The target is 2-iminobutanoate/2-iminopropanoate deaminase from Alphaproteobacteria.

Target sequence: MKRISTGSPFEKSLGYSRAIAKGGWCFVSGVTGYDYNTMEMPEGIADQARNCFATIRAVLSEAGFALEDVVRVQYTVVDGVLVQELAPALGEAFGDIRPAATMVIAGLIRPEMLVEIEVTAFKG

Starting antibody Fv, numbered sequentially along each chain: VH: QVQLVQSGAEVKKPGASVKVSCKASGYTFTDSVIHWVRQAPGQGLEWVGWISPESGFAFYAQKFRGRVTMTRDTSISTAYMELSRLRSDDTAVYYCAREPIVRRKSPGALDPWGRGTLVTVSS VL: QAVLTQPPSVSGAPGQRVTISCTGSSSNIGKIKLVHWYQQLPGTAPKLLIYEFNKRPSGVPDRFSGSKSGTSASLAITGLQAEDEADYYCQSILGPFFQPVFGGGTQLTVL

This is the structural model for those sequences.
Amino acid sequence: MKRISTGSPFEKSLGYSRAIAKGGWCFVSGVTGYDYNTMEMPEGIADQARNCFATIRAVLSEAGFALEDVVRVQYTVVDGVLVQELAPALGEAFGDIRPAATMVIAGLIRPEMLVEIEVTAFKG
Amino acid sequence: QVQLVQSGAEVKKPGASVKVSCKASGYTFTDSVIHWVRQAPGQGLEWVGWISPESGFAFYAQKFRGRVTMTRDTSISTAYMELSRLRSDDTAVYYCAREPIVRRKSPGALDPWGRGTLVTVSS
Amino acid sequence: QAVLTQPPSVSGAPGQRVTISCTGSSSNIGKIKLVHWYQQLPGTAPKLLIYEFNKRPSGVPDRFSGSKSGTSASLAITGLQAEDEADYYCQSILGPFFQPVFGGGTQLTVL
Repeated sequence: MKRISTGSPFEKSLGYSRAIAKGGWCFVSGVTGYDYNTMEMPEGIADQARNCFATIRAVLSEAGFALEDVVRVQYTVVDGVLVQELAPALGEAFGDIRPAATMVIAGLIRPEMLVEIEVTAFKG
Repeated sequence: QVQLVQSGAEVKKPGASVKVSCKASGYTFTDSVIHWVRQAPGQGLEWVGWISPESGFAFYAQKFRGRVTMTRDTSISTAYMELSRLRSDDTAVYYCAREPIVRRKSPGALDPWGRGTLVTVSS
Repeated sequence: QAVLTQPPSVSGAPGQRVTISCTGSSSNIGKIKLVHWYQQLPGTAPKLLIYEFNKRPSGVPDRFSGSKSGTSASLAITGLQAEDEADYYCQSILGPFFQPVFGGGTQLTVL
């Protein structure tokens, strides 16, 4: 079992990892749309999702996986009116991969967060 | 311009509760996060928690979970912090502070702060 | 416990330059990604002085500046004035819930 960590003390106190790789699987914790280089959140949901996928790609690569290995995705979107704006970013990332997907409308922990993306990858 | 006006000083006995208010003006209340930070006499700053006025979701420092409740009333642009089962070491100035939500800016900067509410807990 | 370490005190004469360090003490914050600075004058609330390592809000004089290096950030005050006598706090954030973490504070004395 390989644990991918950001090194945050929150991982211990809240009991989570950035990702877990085990037995050909990689489980990536939910990712929001912050840009790691600037620590800024883009205003629009599509650019937030693109940042989510950039982070997901980096985490998967550290674990020995690629976005093409993703078999399951969950999207949490704060408001259904944003889904049309979000859709192009989803198609850019997953149009050819087409993992099994769930999308829910629910609140996120901070007001600037419009989308959170959670993925599971498999290499078998 | 942007102001956070807090309720007045409180004197409490151990075991009581206190509810401090923070009224915002000069900006759209739901476009921010409100933090509560306390400072015991002669000590540094200690984060208590934050609340999103838009959703009402609050997140508390682990030390205060179970004793603190943060709420808001968006119709009067006011955030509240209630701390229960008070002890003498809860004596502190309690500040509210705004975290503005702005495009392409990093989170966590607190501007402005309220003037603080002194809560004194003595037996 | 997240730890940002500041010197407890610094001093300088009027007109001099002083610096205040803010150092992360764990590998988790070994490369500090975000630091803000606050000034707290005696008897008053903290005031945002510097955000995102080196940016000044409107109304903050340019004799206040910030910088970063690896696991550390620094606040510099040039042309030191008597009214700069205050406590100074650095602040970062942690985890997915954006919990603020404050340094222990630095008391600046103007001699």

All structures and changes in binding described here are computed predictions, not measurements.

## Candidate 1

The replacements are VH p.Arg104Lys and p.Lys105Gly with VL p.Pro96Asp and p.Phe98Leu. Together they are predicted to strengthen binding over the starting design.

In CDR-L3, VL Pro96 rests against target Phe10 and Tyr16, whereas aspartate hydrogen-bonds to that tyrosine and forms a salt bridge with target Arg18. VL Leu98 keeps the packing against target Tyr34 and Arg110. In CDR-H3, VH position 104 loses a backbone hydrogen bond to target Met41, and VH Gly105 gives up a marginal contact. Elsewhere, VH Ser55 gains a hydrogen bond to the backbone of target Ile109. The new polar pairings may contribute, but no single replacement can be credited. This candidate becomes the parent, the design on which further changes are made and judged.

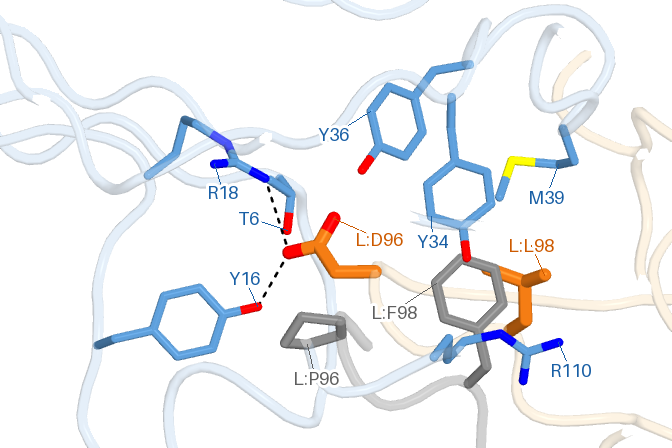
VL p.Pro96Asp and p.Phe98Leu, with old side chains gray, new ones orange, and target residues including Tyr16, Arg18, Tyr34 and Arg110 blue. These views use one predicted model apiece and draw its polar contacts as dashes; the discussion ignores those that don't recur across predictions.

## Candidate 2

A single replacement in CDR-L3, VL p.Gln99Ala, is expected to enhance affinity. Both side chains lie against target Phe10, so the contacts alone do not explain the gain. A small nonpolar group may suit the aromatic ring better than an amide that must shed water to approach it. The alanine joins the parent.

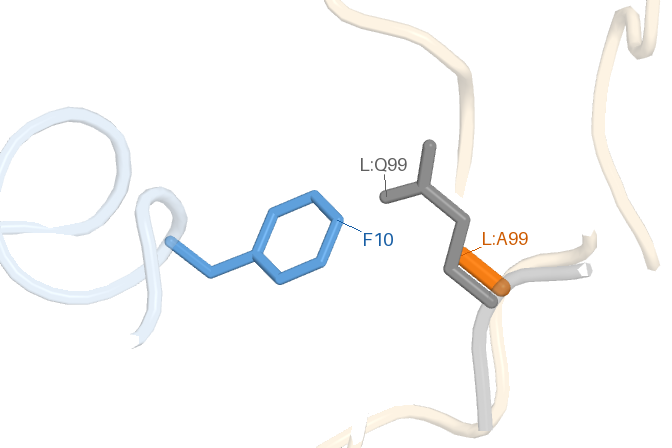
VL p.Gln99Ala beside target Phe10.

## Candidate 3

Combining VH p.Ser32Arg, p.Ser55Tyr and p.Arg103Asn with VL p.Ile93Trp is predicted to destabilize the complex. In CDR-H2, VH Tyr55 leans on target Gly107, and the hydrogen bond to the target Ile109 backbone passes to VH Ser52. VL Trp93 loses the isoleucine's contact with target Met39, while VH positions 32 and 103 remain peripheral. VH Ile101 also leaves target Pro111 and Glu112. Lost packing plausibly outweighs the new contacts, and the parent is kept.

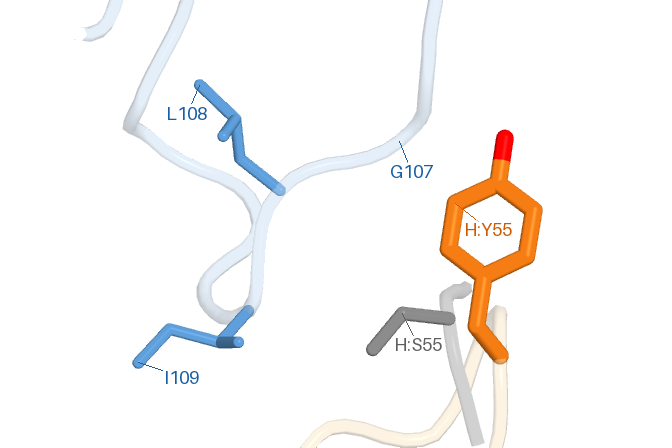
VH p.Ser55Tyr with target Gly107, Leu108 and Ile109.

## Candidate 4

Here VH p.Arg103Gln accompanies VL p.Lys33His, p.Asp96Thr and p.Phe97Leu. The set is predicted to weaken binding greatly and is discarded.

No reliable bound structure emerges, so only the parent shows what is at stake. There, VL Lys33 hydrogen-bonds to the backbone of target Tyr36, VL Asp96 bonds to target Tyr16, and VL Phe97 nestles among target Phe10, Leu14, Tyr16 and Ile109. Leucine might fill that hydrophobic patch less completely, although the individual effects cannot be separated.

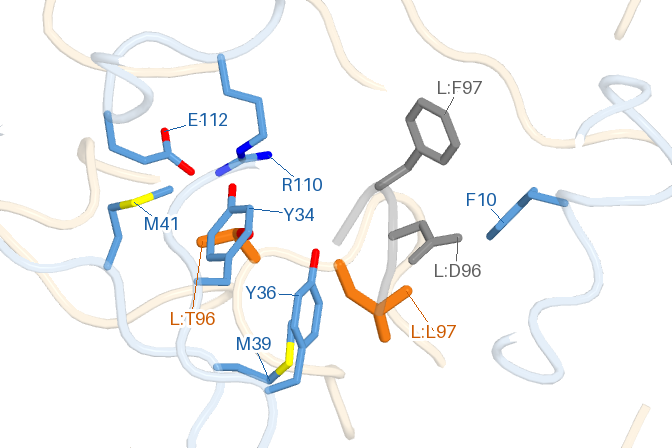
VL p.Asp96Thr and p.Phe97Leu superimposed on the parent's pose, with target residues including Phe10, Tyr34 and Arg110.

## Candidate 5

VH p.Val33Ile and p.Gly105Ala, together with VL p.Leu98Asp, are expected to reduce affinity sharply. VL Asp98 gains a hydrogen bond to target Tyr34 and a salt bridge with target Arg110, but also sits near target Glu112. Repulsion and the cost of burying a charge may exceed the value of those bonds. Meanwhile, the larger VH Ile33 reaches target Arg110 as well as Pro111, VH Ala105 makes no lasting contact, and VH Ser55 loses its hydrogen bond. The parent stands.

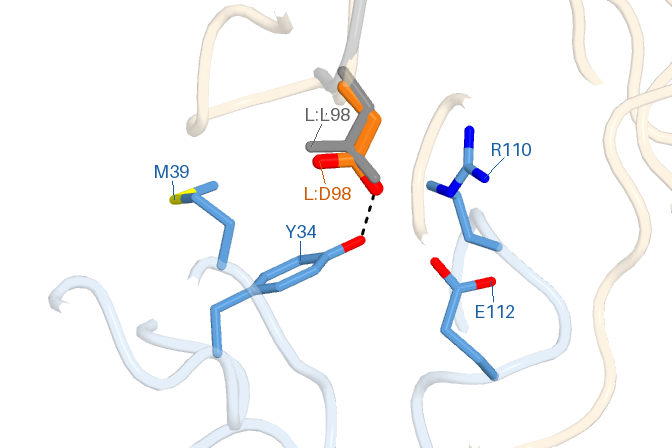
VL p.Leu98Asp among target Tyr34, Met39, Arg110 and Glu112.

## Candidate 6

Within CDR-H3, the combination of VH p.Ile101Pro, p.Arg103Ser and p.Lys104Gly is predicted to be harmless, with no clear benefit. Proline gives up the isoleucine's contacts with target Pro111 and Glu112. However, VH Val102 now meets target Met41 and Glu112, and VH Ser103 settles against target Glu43. The loop appears to compensate by using neighbouring residues. These replacements are not carried forward.

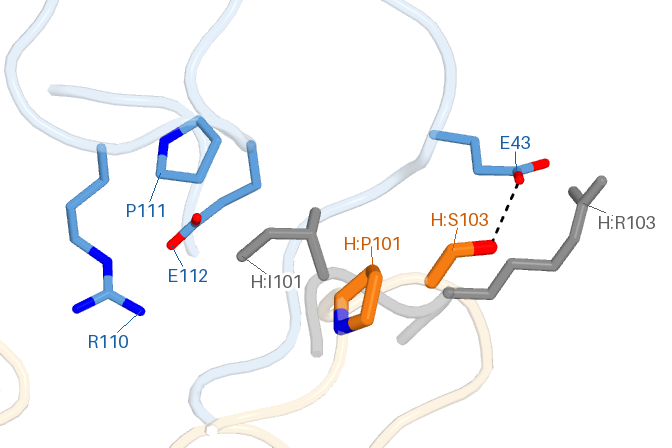
VH p.Arg103Ser and p.Ile101Pro with target Glu43, Arg110, Pro111 and Glu112.

## Candidate 7

With VH p.Phe57Asn and p.Gly105Glu plus VL p.Leu98Phe, expected affinity is about unchanged. VH Asn57 stays against target Ile109, as the phenylalanine does, and adds hydrogen bonds to the backbone of target Leu108 and Ile109. The restored VL Phe98 extends its packing to target Met39, while VH Glu105 remains at the margin. VH Ser55 and VL Lys33 lose their hydrogen bonds to the target backbone, so gains and losses may cancel. The parent is retained.

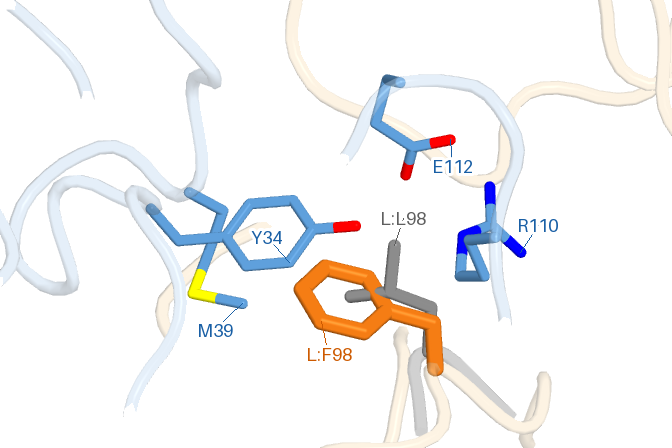
VL p.Leu98Phe with target Tyr34, Met39, Arg110 and Glu112.

## Candidate 8

On its own, VH p.Ser52Tyr in CDR-H2 is predicted to be harmful. Serine only grazes target Ile109, Arg110 and Pro111, whereas tyrosine presses against them. Yet VH Ser55 loses its hydrogen bond, VH Ile101 parts from target Glu112, and VH Pro107 parts from target Met39. The ring probably acts as a wedge, gaining contact at its neighbours' expense. Serine stays in the parent.

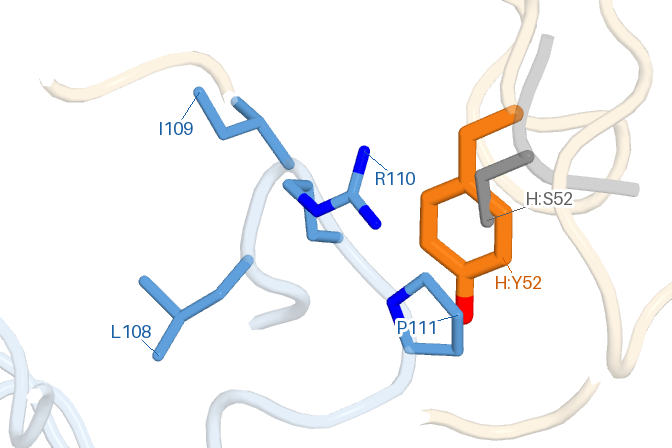
VH p.Ser52Tyr beside target Leu108 through Pro111.

## Candidate 9

This candidate carries VH p.Val33Glu, p.Phe57Ile and p.Lys104Asn. It is predicted to destabilize the complex severely and is set aside. Its placement on the target is too uncertain to assign contacts. In the parent, VH Val33 of CDR-H1 touches target Pro111 and VH Phe57 covers target Ile109. A carboxylate facing a nonpolar proline ring is a plausible liability, though it is not tested alone.

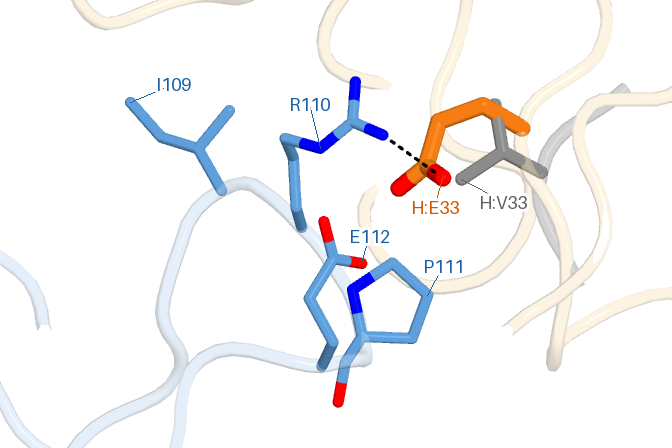
VH p.Val33Glu with target Ile109 through Glu112.

## Candidate 10

VH p.Ser32Thr, p.Glu54Ser, p.Phe57Leu and p.Phe59Lys are together predicted to be very harmful. VH positions 32 and 54 still only brush target Pro111, and VH Leu57 preserves contact with target Ile109. The clearest difference is at VH position 59 in CDR-H2, where phenylalanine covers target Phe10 and Leu14 but lysine lies against target Ile109 instead. Removing the ring from that hydrophobic helix surface may be costly, even though VH Trp47 now reaches target Phe10. VL Lys33 also loses its hydrogen bond. The parent is unchanged.

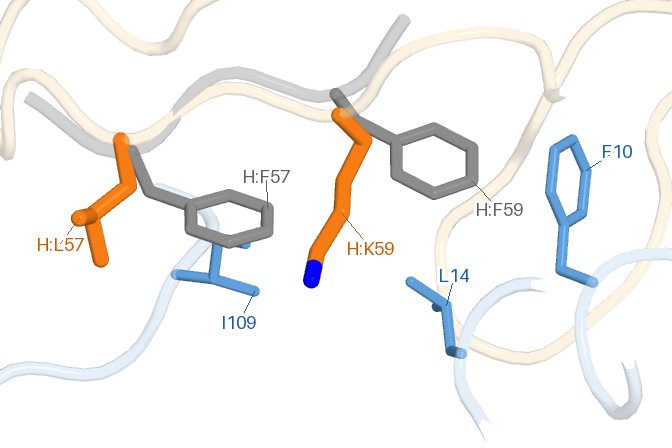
VH p.Phe59Lys and p.Phe57Leu with target Phe10, Leu14 and Ile109.

## Candidate 11

The lone replacement VH p.Phe59Trp is expected to reduce affinity. Tryptophan still contacts target Phe10 and Leu14, but VL Phe97 separates from target Tyr16 and VH Ser55 loses its bond to target Ile109. The larger ring may displace the surrounding loops, and it is not adopted.

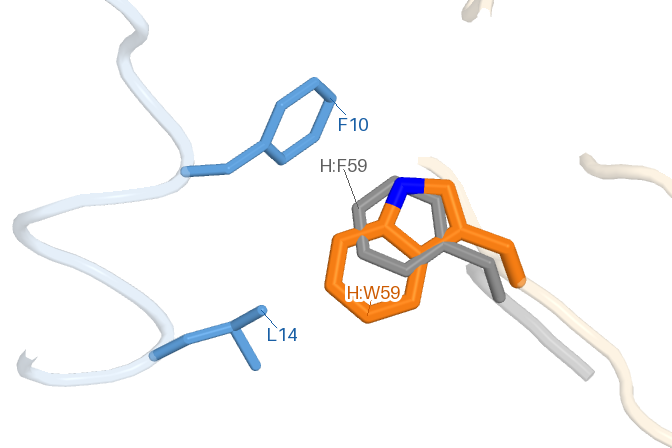
VH p.Phe59Trp beside target Phe10 and Leu14.

## Candidate 12

At the same position, VH p.Phe59Tyr is predicted to weaken binding. Packing against target Phe10 and Leu14 persists, so the contacts offer no explanation. Taken with tryptophan and lysine, the result suggests a site that prefers a nonpolar ring with no extra bulk. The parent keeps phenylalanine.

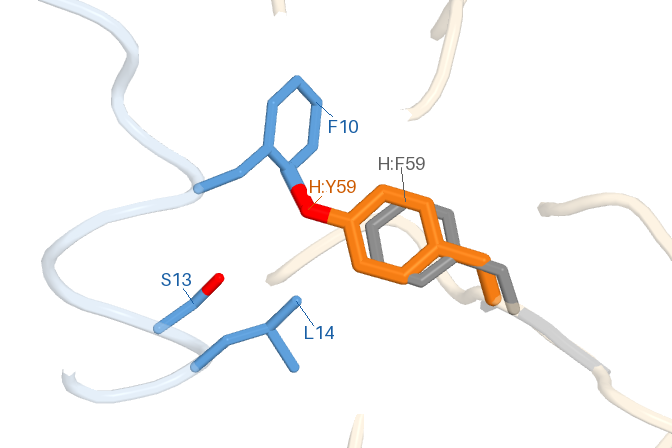
VH p.Phe59Tyr beside target Phe10, Ser13 and Leu14.

## Candidate 13

The replacements are VH p.Asp31Ser, p.Ser52Asn and p.Ser106Lys. This set is predicted to stabilize the complex and becomes the parent.

VH Asn52 turns the serine's glancing contact into packing against target Pro111 and a hydrogen bond to the target Ile109 backbone, which VH Ser55 relinquishes. Its compact amide may reach that backbone without the crowding suspected for tyrosine. VH Ser31 remains peripheral, and VH Lys106 has no persistent partner. CDR-H3 contacts also shift: VH Ile101 disengages, VH Val102 meets target Glu112, and VH Arg103 hydrogen-bonds to that glutamate's backbone. The benefit could arise in either loop.

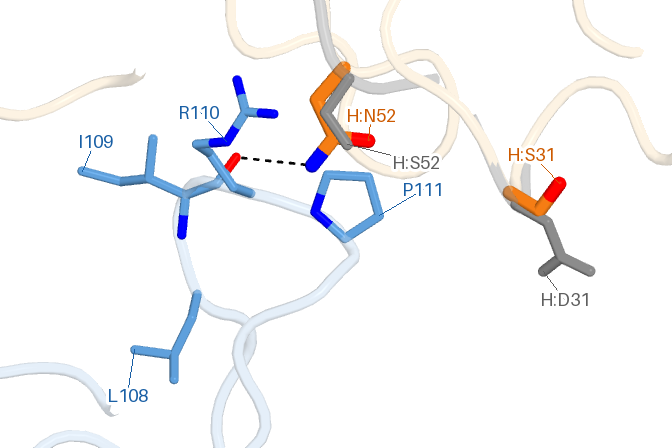
VH p.Ser52Asn and p.Asp31Ser with target Leu108 through Pro111.

## Candidate 14

Introducing VH p.Ser31Arg and p.Arg103Ile with VL p.Ile93Thr is expected to reduce affinity greatly. In the current parent, VH Arg103 lies along target Met41, Pro42, Glu43, Glu112 and Leu114, and hydrogen-bonds to the backbone of target Pro111 and Glu112. Isoleucine lacks that reach and polar tip, and merely skims target Met41. A salt bridge between VH Lys104 and target Glu43 disappears, and VL Thr93 fails to hold target Met39.

Candidate 6 tolerates losing this arginine, perhaps because it is hardly engaged in that earlier parent. Here the replacements are rejected.

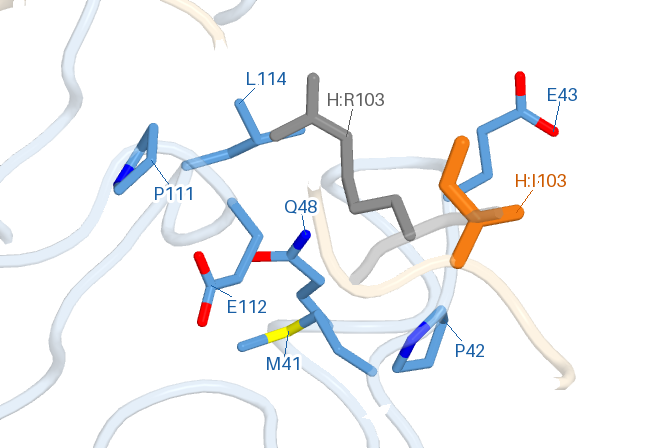
VH p.Arg103Ile with target residues including Met41, Glu43, Pro111 and Glu112.

## Candidate 15

VH p.Ser31Asn, p.Phe57Ser and p.Glu99Leu come with VL p.Asp96Asn. The combination is predicted to weaken binding drastically, and the parent is kept. No trustworthy arrangement of the complex is obtained. In the parent, VH Glu99 of CDR-H3 forms a salt bridge with target Arg110 despite lying near target Glu112. Leucine cannot make that bridge, and serine at VH position 57 offers target Ile109 little nonpolar surface. Either loss could matter, as could altering the VL Asp96 bond to target Tyr16.

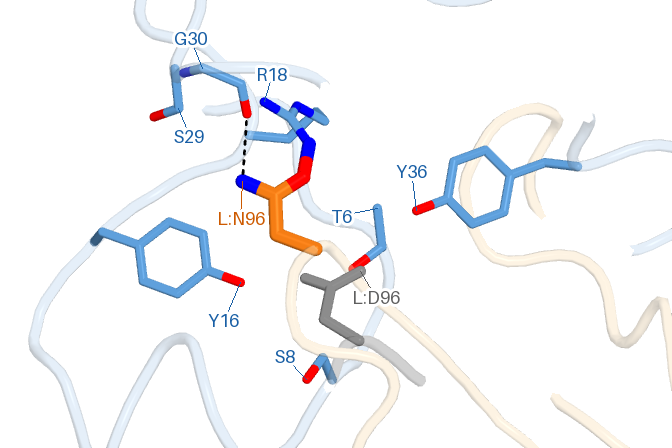
VL p.Asp96Asn with target residues including Tyr16 and Arg18.

## The resulting design

Candidate 13, which inherits the replacements of candidates 1 and 2, is the best overall. It is predicted to bind much more strongly than the starting design, with moderate confidence in the modelled interface.

Final sequence: VH: QVQLVQSGAEVKKPGASVKVSCKASGYTFTSSVIHWVRQAPGQGLEWVGWINPESGFAFYAQKFRGRVTMTRDTSISTAYMELSRLRSDDTAVYYCAREPIVRKGKPGALDPWGRGTLVTVSS VL: QAVLTQPPSVSGAPGQRVTISCTGSSSNIGKIKLVHWYQQLPGTAPKLLIYEFNKRPSGVPDRFSGSKSGTSASLAITGLQAEDEADYYCQSILGDFLAPVFGGGTQLTVL

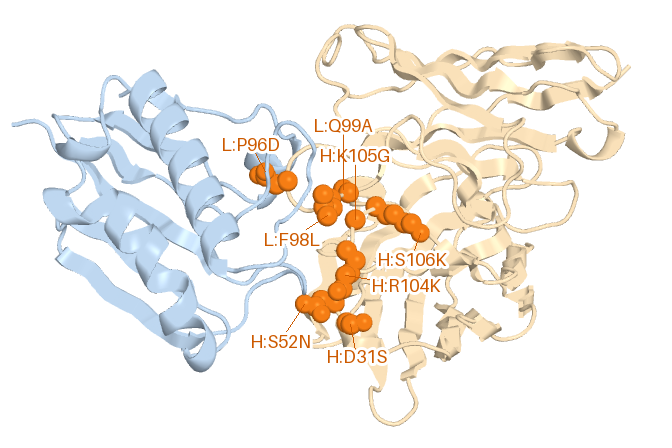
The whole final complex, with the target pale blue, the binder pale orange, and side chains that differ from the start as orange spheres.

Around target Phe10 and Leu14, the predictions favor closely fitting nonpolar side chains: phenylalanine at VH 59 and VL 97, and alanine at VL 99. Nearby, VL Asp96 supplies a hydrogen bond to target Tyr16, although its early salt bridge does not persist.

Along target Ile109 to Glu112, they favor packing combined with well-placed polar groups. VH Val33, VH Trp50, VH Phe57 and a leucine or phenylalanine at VL 98 provide the packing. VH Asn52 and Arg103 bond to the target backbone, and VH Glu99 pairs with target Arg110. On the loop from target Tyr36 to Glu43, VL Lys33 and VH Lys104 add polar contacts, while VL Ile93 and VH Pro107 cover target Met39.

The clearest things to avoid, each tested alone, are tyrosine at VH 52 and tyrosine or tryptophan at VH 59. Combined replacements argue more tentatively against acids at VH 33 or VL 98, lysine at VH 59, and removing VL Phe97, VH Glu99 or an engaged VH Arg103.